Interviewer: The target is the SGNH hydrolase-type esterase domain-containing protein from Mytilus coruscus: MGLKDLESTIRKLLKYEKPPKYVVLHIAGNDLGETKVGYLRNEIKATLEKVHSYLPNSSIVWSQILPRTHWRYSESHDCMMTSRLRINSAIASFVLQHEGHYIKYPDILPNSTFLKEYGVHLTDLGNDIFLNNLQGALEMFICSGSSTYPDNFGSMHIS

The starting nanobody, numbered sequentially, is: QVQLVEYGGGSVQAGGYLRLSCVASGSIFSPLVMGWYRQAPGKERELVASITRSGSTNYADSVKGRFTISRDNAKNTVYLQMNSLKPEDTAVYYCAAHLGFRPNSGYWGQGTQVTVSS

Here is the predicted structure of the unmutated complex.
């Protein structure tokens, strides 16, 4: 699903609604492994820039790609989990460097407690944790001006 | 302190061409989006064209096919090639740049006059 489908959706919504204060982008999980990590990274960055060009008065939030037990383009779980971490880290650095926000989901683990039978879709518990993290993240960004959720005071790595 | 300075405005005959440029100084990073707006007397300021750092472009319908936006990220410079100019293109043209993924991250130039006589 390309930038053009997202672009047309944004243009349609802007005809009827005021721009949102925050835009959360939770994308690219299905694209991992289709192309090299460097190409996908650049495609995600370009997508964030394009969204910003249509919504210049909205804060941009990137929501990390979740862990999975099944991957569309690869059967190598370890390679795909490594690629997920590389993409998430690269896009987080890019977004934070440019005054955006980043959401992590440390409590969603790649197992049957959080992922349904096919290893992609969240269980009811997984969805509750995901939505709770979204709500908590937006509340923290609004109230404290923090850039990353959860807040990484004691574990922050130099980015 | 980010500053935008426009170059290349002036007067031309209908059917003519001009090339505008705008240099963004004082920015550590290449702007995420750069663009051109224009304001004719008695009208509201309108977007003419924008270009992201990655090269994605957007054009107003009134200029599609006639104007081309481009940028040089190493020089923090955006260009507007304006071909087949019409009297209704007469306006003050403003450069704009957006540096961050947050509200109020944008900067404006002082504007440059473009006049197209019939």
């Amino acid at each position: 699903m390309g930038l053009k489908d997202l672009e047309s959706t944004i243009r349609k919504l802007l005809k009827y609604e005021k721009p949102p204060k925050y835009v959360v982008l939770h994308i690219a999980g299905n694209d991992l492994g289709e192309t090299k990590v460097g190409y996908l990274r650049n495609e995600i960055k370009a997508t964030l820039e394009k969204v910003h060009s249509y919504l210049p008065n909205s804060s941009i939030v990137w929501s990390q790609i979740l862990p999975r037990t099944h991957w569309r383009y690869s059967e190598s779980h370890d390679c795909m989990m490594t690629s997920r971490l590389r993409i998430n880290s690269a896009i987080a650095s890019f977004v934070l460097q440019h005054e955006g926000h980043y959401i992590k989901y440390p409590d969603i683990l790649p197992n049957s407690t959080f992922l349904k039978e096919y290893g992609v879709h969240l269980t009811d518990l997984g969805n509750d944790i995901f939505l709770n993290n979204l709500q908590g993240a937006l509340e923290m960004f609004i109230c404290s001006g923090s850039s990353t959720y959860p807040d990484n005071f004691g574990s922050m790595h130099i980015s | 302190q980010v500053q935008l300075v426009e170059y290349g405005g002036g007067s031309v005959q209908a059917g003519g061409y001009l090339r505008l440029s705008c240099v963004a100084s004082g920015s550590i990073f290449s702007p995420l989006v750069m663009g051109w707006y224009r304001q004719a007397p008695g009208k509201e300021r309108e977007l003419v064209a924008s270009i992201t750092r990655s090269g994605s472009t957007n054009y107003a319908d009134s200029v599609k096919g006639r104007f081309t936006i481009s940028r040089d990220n190493a020089k923090n410079t955006v260009y507007l090639q304006m071909n087949s100019l019409k009297p209704e293109d007469t306006a003050v043209y403003y450069c704009a740049a957006h540096l961050g993924f947050r509200p109020n991250s944008g900067y404006w130039g002082q504007g440059t006059q473009v006049t197209v006589s019939s």

Designer: Every structure and binding effect here is predicted, and none is measured.

Interviewer: Binder S56, in CDR2, grazes target K50. What does S56->W do to affinity?

Designer: It raises predicted affinity and becomes the running best. Tryptophan rests against target E7, K50 and Y54, probably covering surface that serine cannot reach.

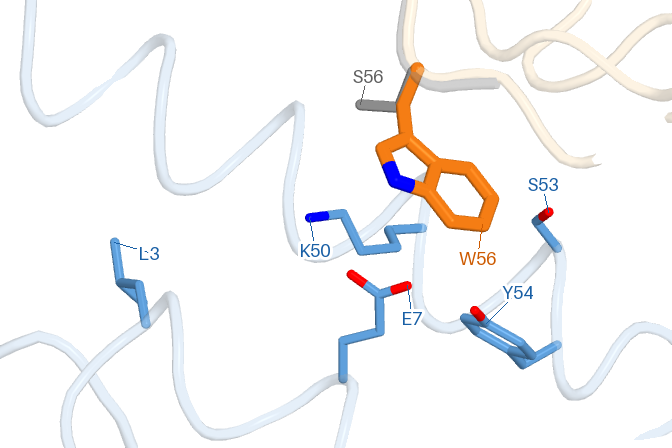
S56->W near target E7, K50 and Y54, with the old side chain gray, the new one orange and target residues blue. In every panel, a dashed line is a polar contact in that particular model; the description keeps to bonds found in a majority of the models.

Interviewer: Binder N58 has no steady contact. What's the effect of N58->L on binding?

Designer: Negative, by prediction, so it is dropped. Leucine meets target Y54, while binder W56 loses target E7 and binder S54 loses target A46. Two bulky side chains may be competing around Y54.

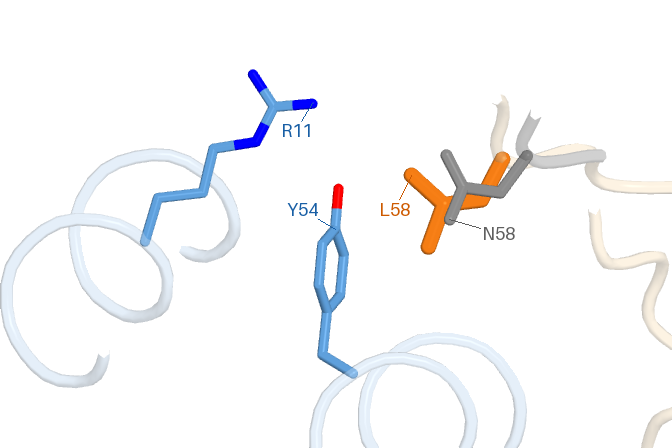
N58->L near target R11 and Y54.

Interviewer: In CDR3, binder L99 brushes target H98, and binder R102 forms a salt bridge with target E99. True or false: N58->L + L99->V + R102->T weakens binding.

Designer: True, predicted binding is far weaker. The nanobody docks differently, with V99 making a backbone hydrogen bond to target N132 and T102 grazing target D107. No single replacement can take the blame.

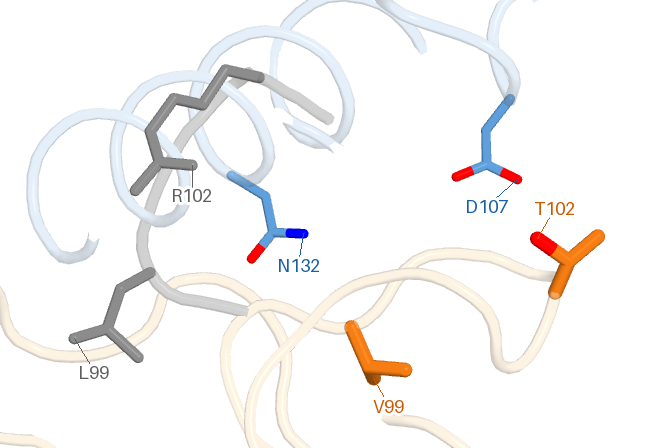
Overlay of R102->T and L99->V with target D107 and N132.

Interviewer: How would W56->S + N58->L + R102->T change engagement, given that it removes both the ring on target Y54 and the arginine on target E99?

Designer: Modelled engagement is about unchanged, and the running best stays. Binder S56, L58 and T102 contact target K50, Y54 and E99 respectively, and binder T57 gains a backbone hydrogen bond to K50. The gains may offset the losses.

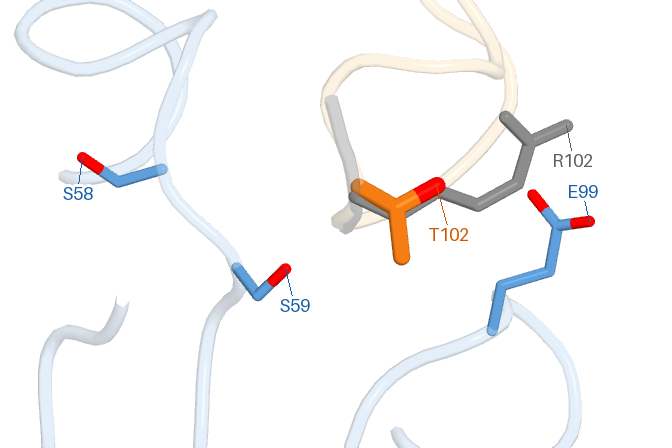
R102->T near target S58, S59 and E99.

Interviewer: Binder S30, like L99, only skims target H98. What does S30->N + L99->V + R102->T do to affinity?

Designer: It lowers computed affinity. Binder N30 has no steady partner, and T102 touches target E99 without a salt bridge. Contacts with target Q97, H52 and A46 also go, suggesting a generally looser fit.

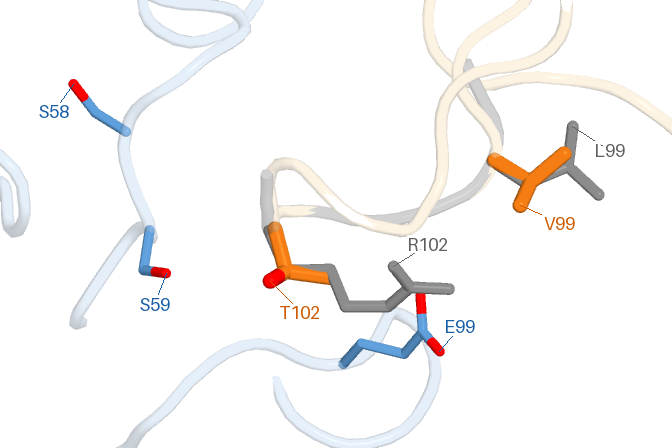
R102->T and L99->V with target S58, S59 and E99.

Interviewer: Binder S54 touches target A46 and hydrogen-bonds to E49, while binder G100 makes a backbone hydrogen bond to target H52. What's the effect of S54->A + L99->W + G100->E?

Designer: Strongly negative for predicted binding, with no reliable placement on the target. Alanine removes a hydrogen-bonding hydroxyl, and the two larger side chains may crowd CDR3, but the effects cannot be separated.

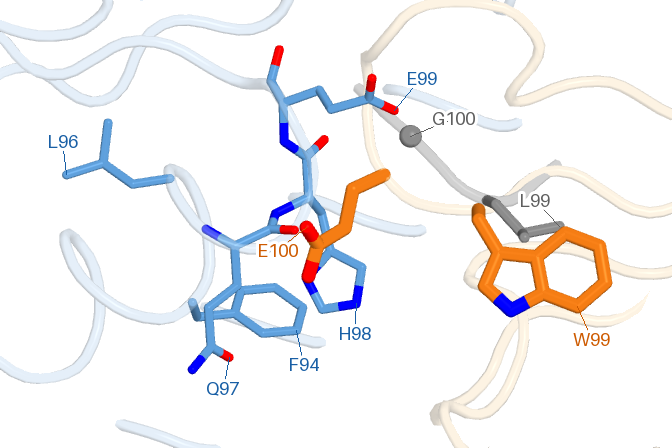
Overlay of G100->E and L99->W with target F94, Q97 and H98.

Interviewer: The binder's own H98 lightly touches target H52 and P56. True or false: H98->N weakens binding.

Designer: True, it is predicted to be far weaker, with no convincing pose. Such light contacts don't explain that. Perhaps the histidine supports the shape of CDR3.

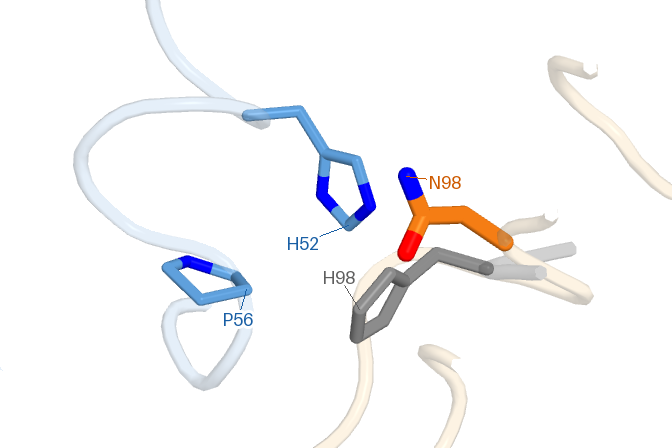
Binder H98->N near target H52 and P56.

Interviewer: Binder F101 sits among target L48, H52, I60, F94, V95 and H98, pairing its backbone with those of I60 and H98. How would F101->V change engagement?

Designer: It greatly weakens predicted engagement, leaving no dependable pose. Valine is hydrophobic too, but probably too short to fill this largely nonpolar pocket.

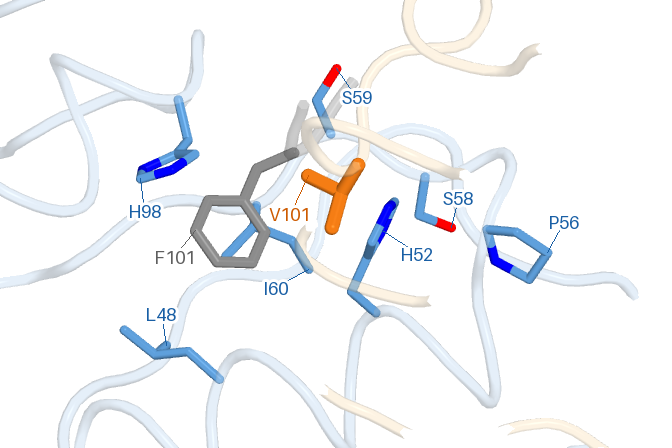
Overlay of F101->V with target L48, H52, I60 and H98.

Interviewer: Binder T52 lies against target E49. What does T52->M + G100->E + R102->Q, which also alters the partners of target H52 and E99, do to affinity?

Designer: It sharply lowers expected affinity, and the placement becomes uncertain. Both steps containing G100->E fare badly, so the loop may need glycine's small size or backbone freedom, though neither isolates it.

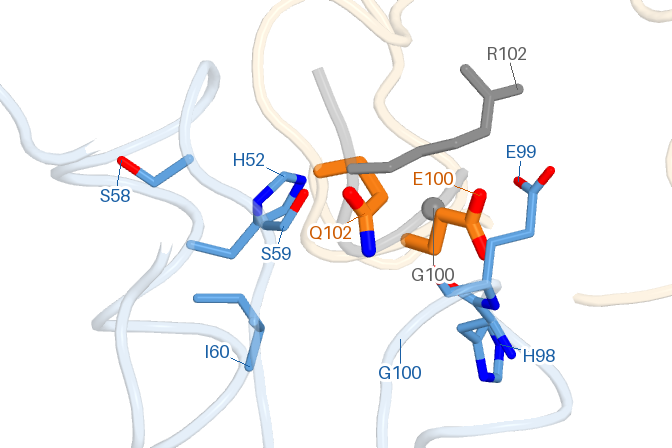
Overlay of R102->Q and G100->E with target H52, H98 and E99.

Interviewer: Binder P103 rests on the target's N57, S58 and S59. What's the effect of P103->T?

Designer: Negative for modelled binding. Threonine keeps only target N57. Proline's rigid ring likely holds CDR3 against this stretch.

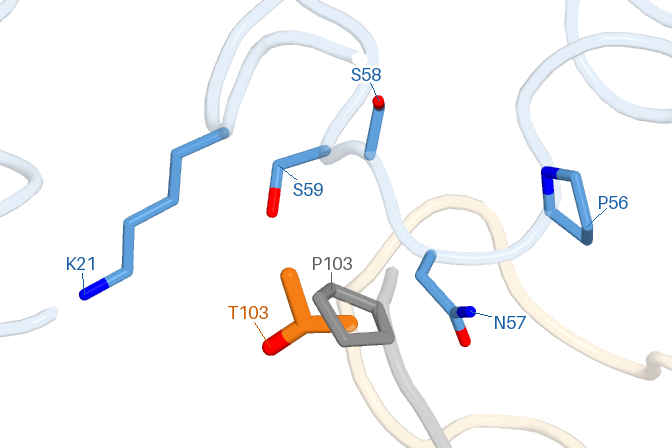
P103->T near target N57, S58 and S59.

Interviewer: Binder L99 makes only glancing contact with target H98. True or false: L99->G weakens binding.

Designer: True, and the predicted loss is large. The glancing contact survives, but binder F29 loses target Q97. Glycine may make CDR3 too flexible, a cost that contacts alone would miss.

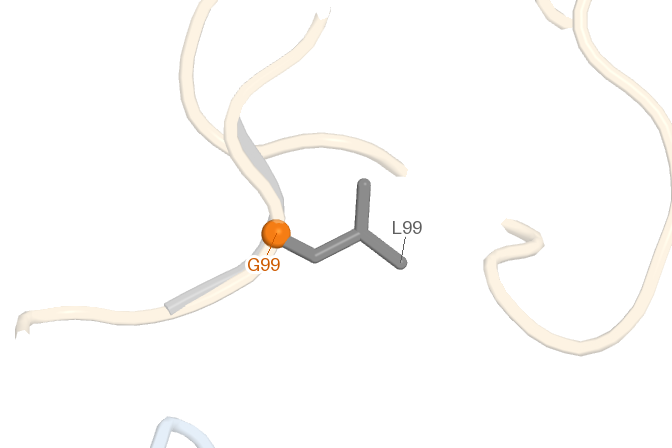
L99->G, with no target residue close enough to draw.

Interviewer: Binder F29 leans on target Q97, F101 fills the pocket, and P103 lines target N57 to S59. How would F29->L + F101->Y + P103->F change engagement?

Designer: Computed engagement weakens greatly, and no credible pose emerges. Tyrosine's hydroxyl may suit the pocket poorly, or losing proline may unsettle the loop. The running best still carries only S56->W.

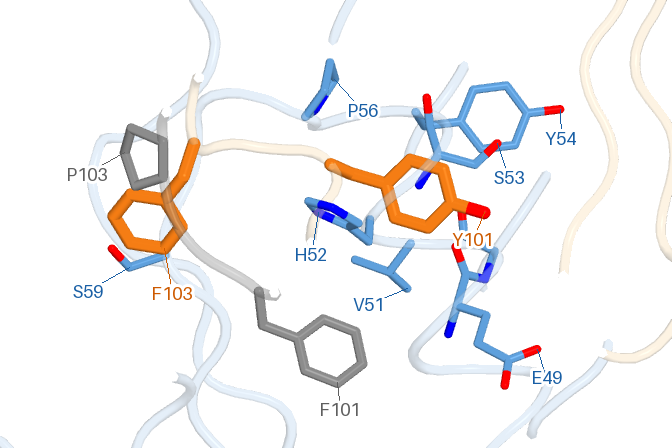
Overlay of F101->Y and P103->F with target H52, P56 and S59.

Interviewer: Binder R53 forms a salt bridge with target E49, binder N58 lacks a steady partner, and L99 skims target H98. What does R53->H + N58->L + L99->V do to affinity?

Designer: It raises predicted affinity, and all three join the running best. Binder H53, L58 and V99 only brush target E49, Y54 and H98 respectively, while CDR1 loses contacts with target H52 and S53. The contacts don't explain the gain, but that salt bridge appears dispensable.

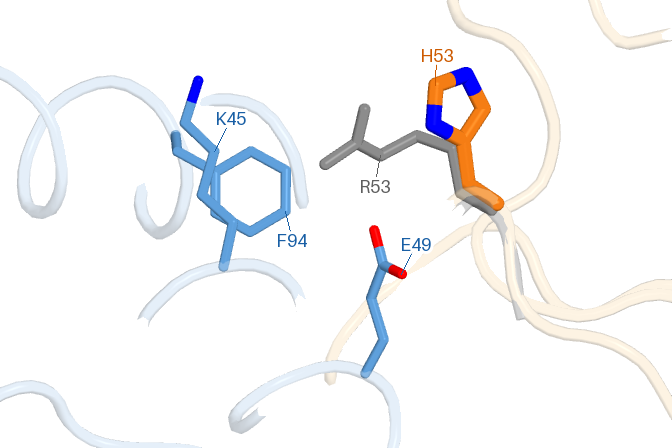
R53->H near target K45, E49 and F94.

Interviewer: Binder R102 still pairs with target E99. What's the effect of R102->T alone?

Designer: Strongly negative for predicted binding. The nanobody shifts to another pose, where T102 grazes target D107. Arginine's reach and charge probably help locate the loop, although an earlier neutral combination includes threonine, so context matters.

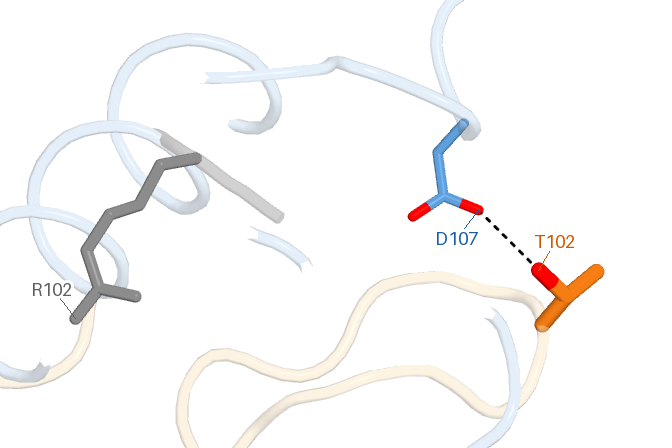
Overlay of R102->T with target D107.

Interviewer: Binder F29 now contacts target Q97 and H98, binder G100 bonds to target H52, and F101 occupies the pocket. True or false: F29->E + G100->R + F101->D weakens binding.

Designer: True, modelled binding is far weaker, without a trustworthy pose. Burying aspartate in a nonpolar pocket is probably costly, though three charges arrive together.

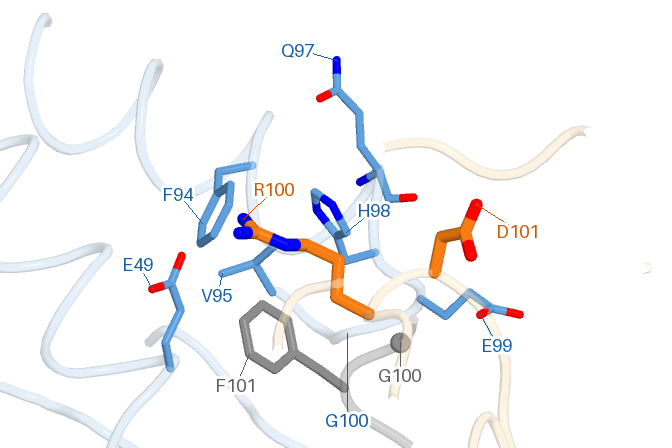
Overlay of F101->D and G100->R with target F94, V95 and H98.

Interviewer: Binder W56 covers target E7, K50 and Y54, and binder N104 just reaches target N57. How would W56->S + N104->S change engagement?

Designer: It strengthens predicted engagement, and both enter the running best. Binder S56 skims target K50, and S104 has no steady contact. Binder V33 regains target S53, binder H98 settles against target P56, and R102 trades its salt bridge for a hydrogen bond to target E99's backbone. With binder L58 present, tryptophan may be unnecessary, but neither replacement is isolated.

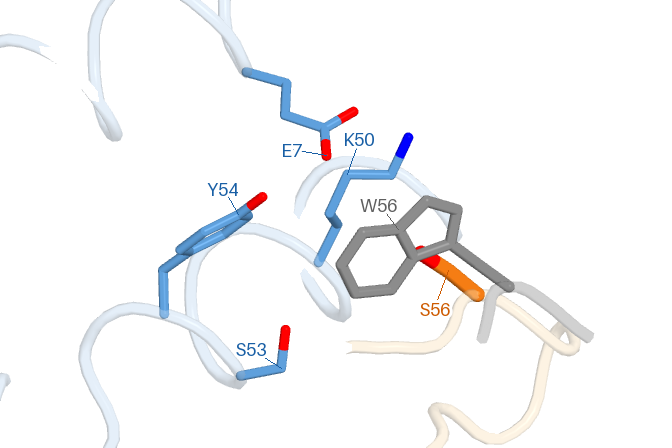
W56->S near target E7, K50 and Y54.

Interviewer: Binder L32 nestles against target E49, F94 and H98, while binder R102 hydrogen-bonds to the backbones of target E99 and G145. What does L32->Y + R102->Y do to affinity?

Designer: It greatly lowers expected affinity, with no reliable pose, so both are dropped. Tyrosine may be too bulky at 32 or unable to reproduce arginine's bonds at 102.

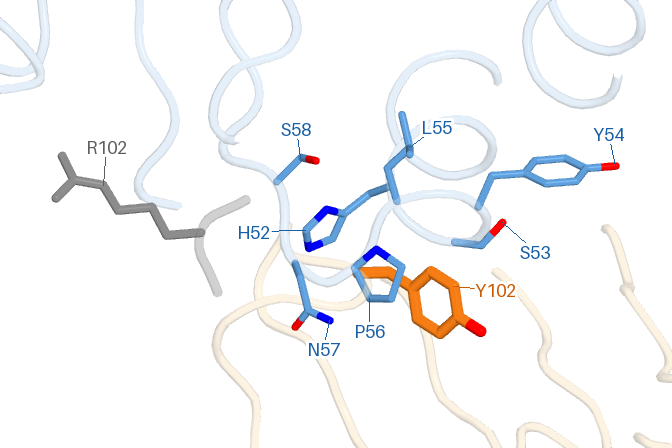
Overlay of R102->Y with target H52, P56 and N57.

Interviewer: Which design comes out best overall?

Designer: The one carrying R53->H + N58->L + L99->V + N104->S, with serine restored at 56. It is predicted to bind far better than the start, through a confidently modelled interface: QVQLVEYGGGSVQAGGYLRLSCVASGSIFSPLVMGWYRQAPGKERELVASITHSGSTLYADSVKGRFTISRDNAKNTVYLQMNSLKPEDTAVYYCAAHVGFRPSSGYWGQGTQVTVSS

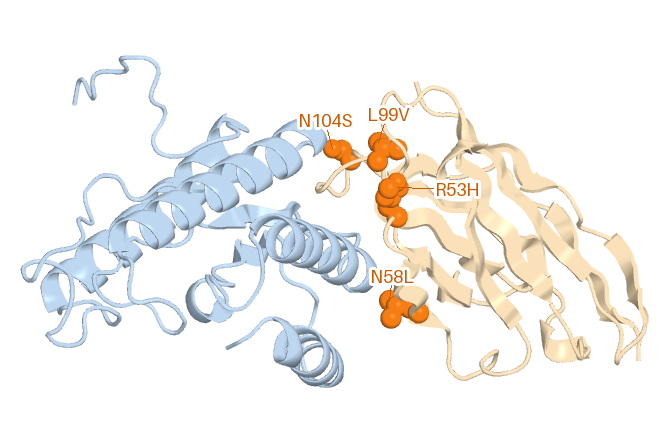
The final complex, with the target pale blue, the binder pale orange and side chains that differ from the start as orange spheres.

Interviewer: What does this target want from a binder?

Designer: The predictions favor a CDR3 built around phenylalanine at 101, filling the pocket formed by target L48, H52, I60, F94, V95 and H98. Around it, they favor histidine at binder position 98, valine or leucine at 99, glycine at 100, arginine at 102 reaching target E99, and proline at 103.

Outside CDR3, the best design keeps hydrophobic F29 and L32 against target H98, and small polar T52 and S54 against target E49, though none is varied alone. Target Y54 accepts binder W56 or L58 as a partner, with benefits that depend on the accompanying replacements.

The predictions disfavor shrinking F101, placing glycine at 99, or swapping binder H98 or P103 for small polar residues. Combinations that put charges at 100 or 101 also fare badly.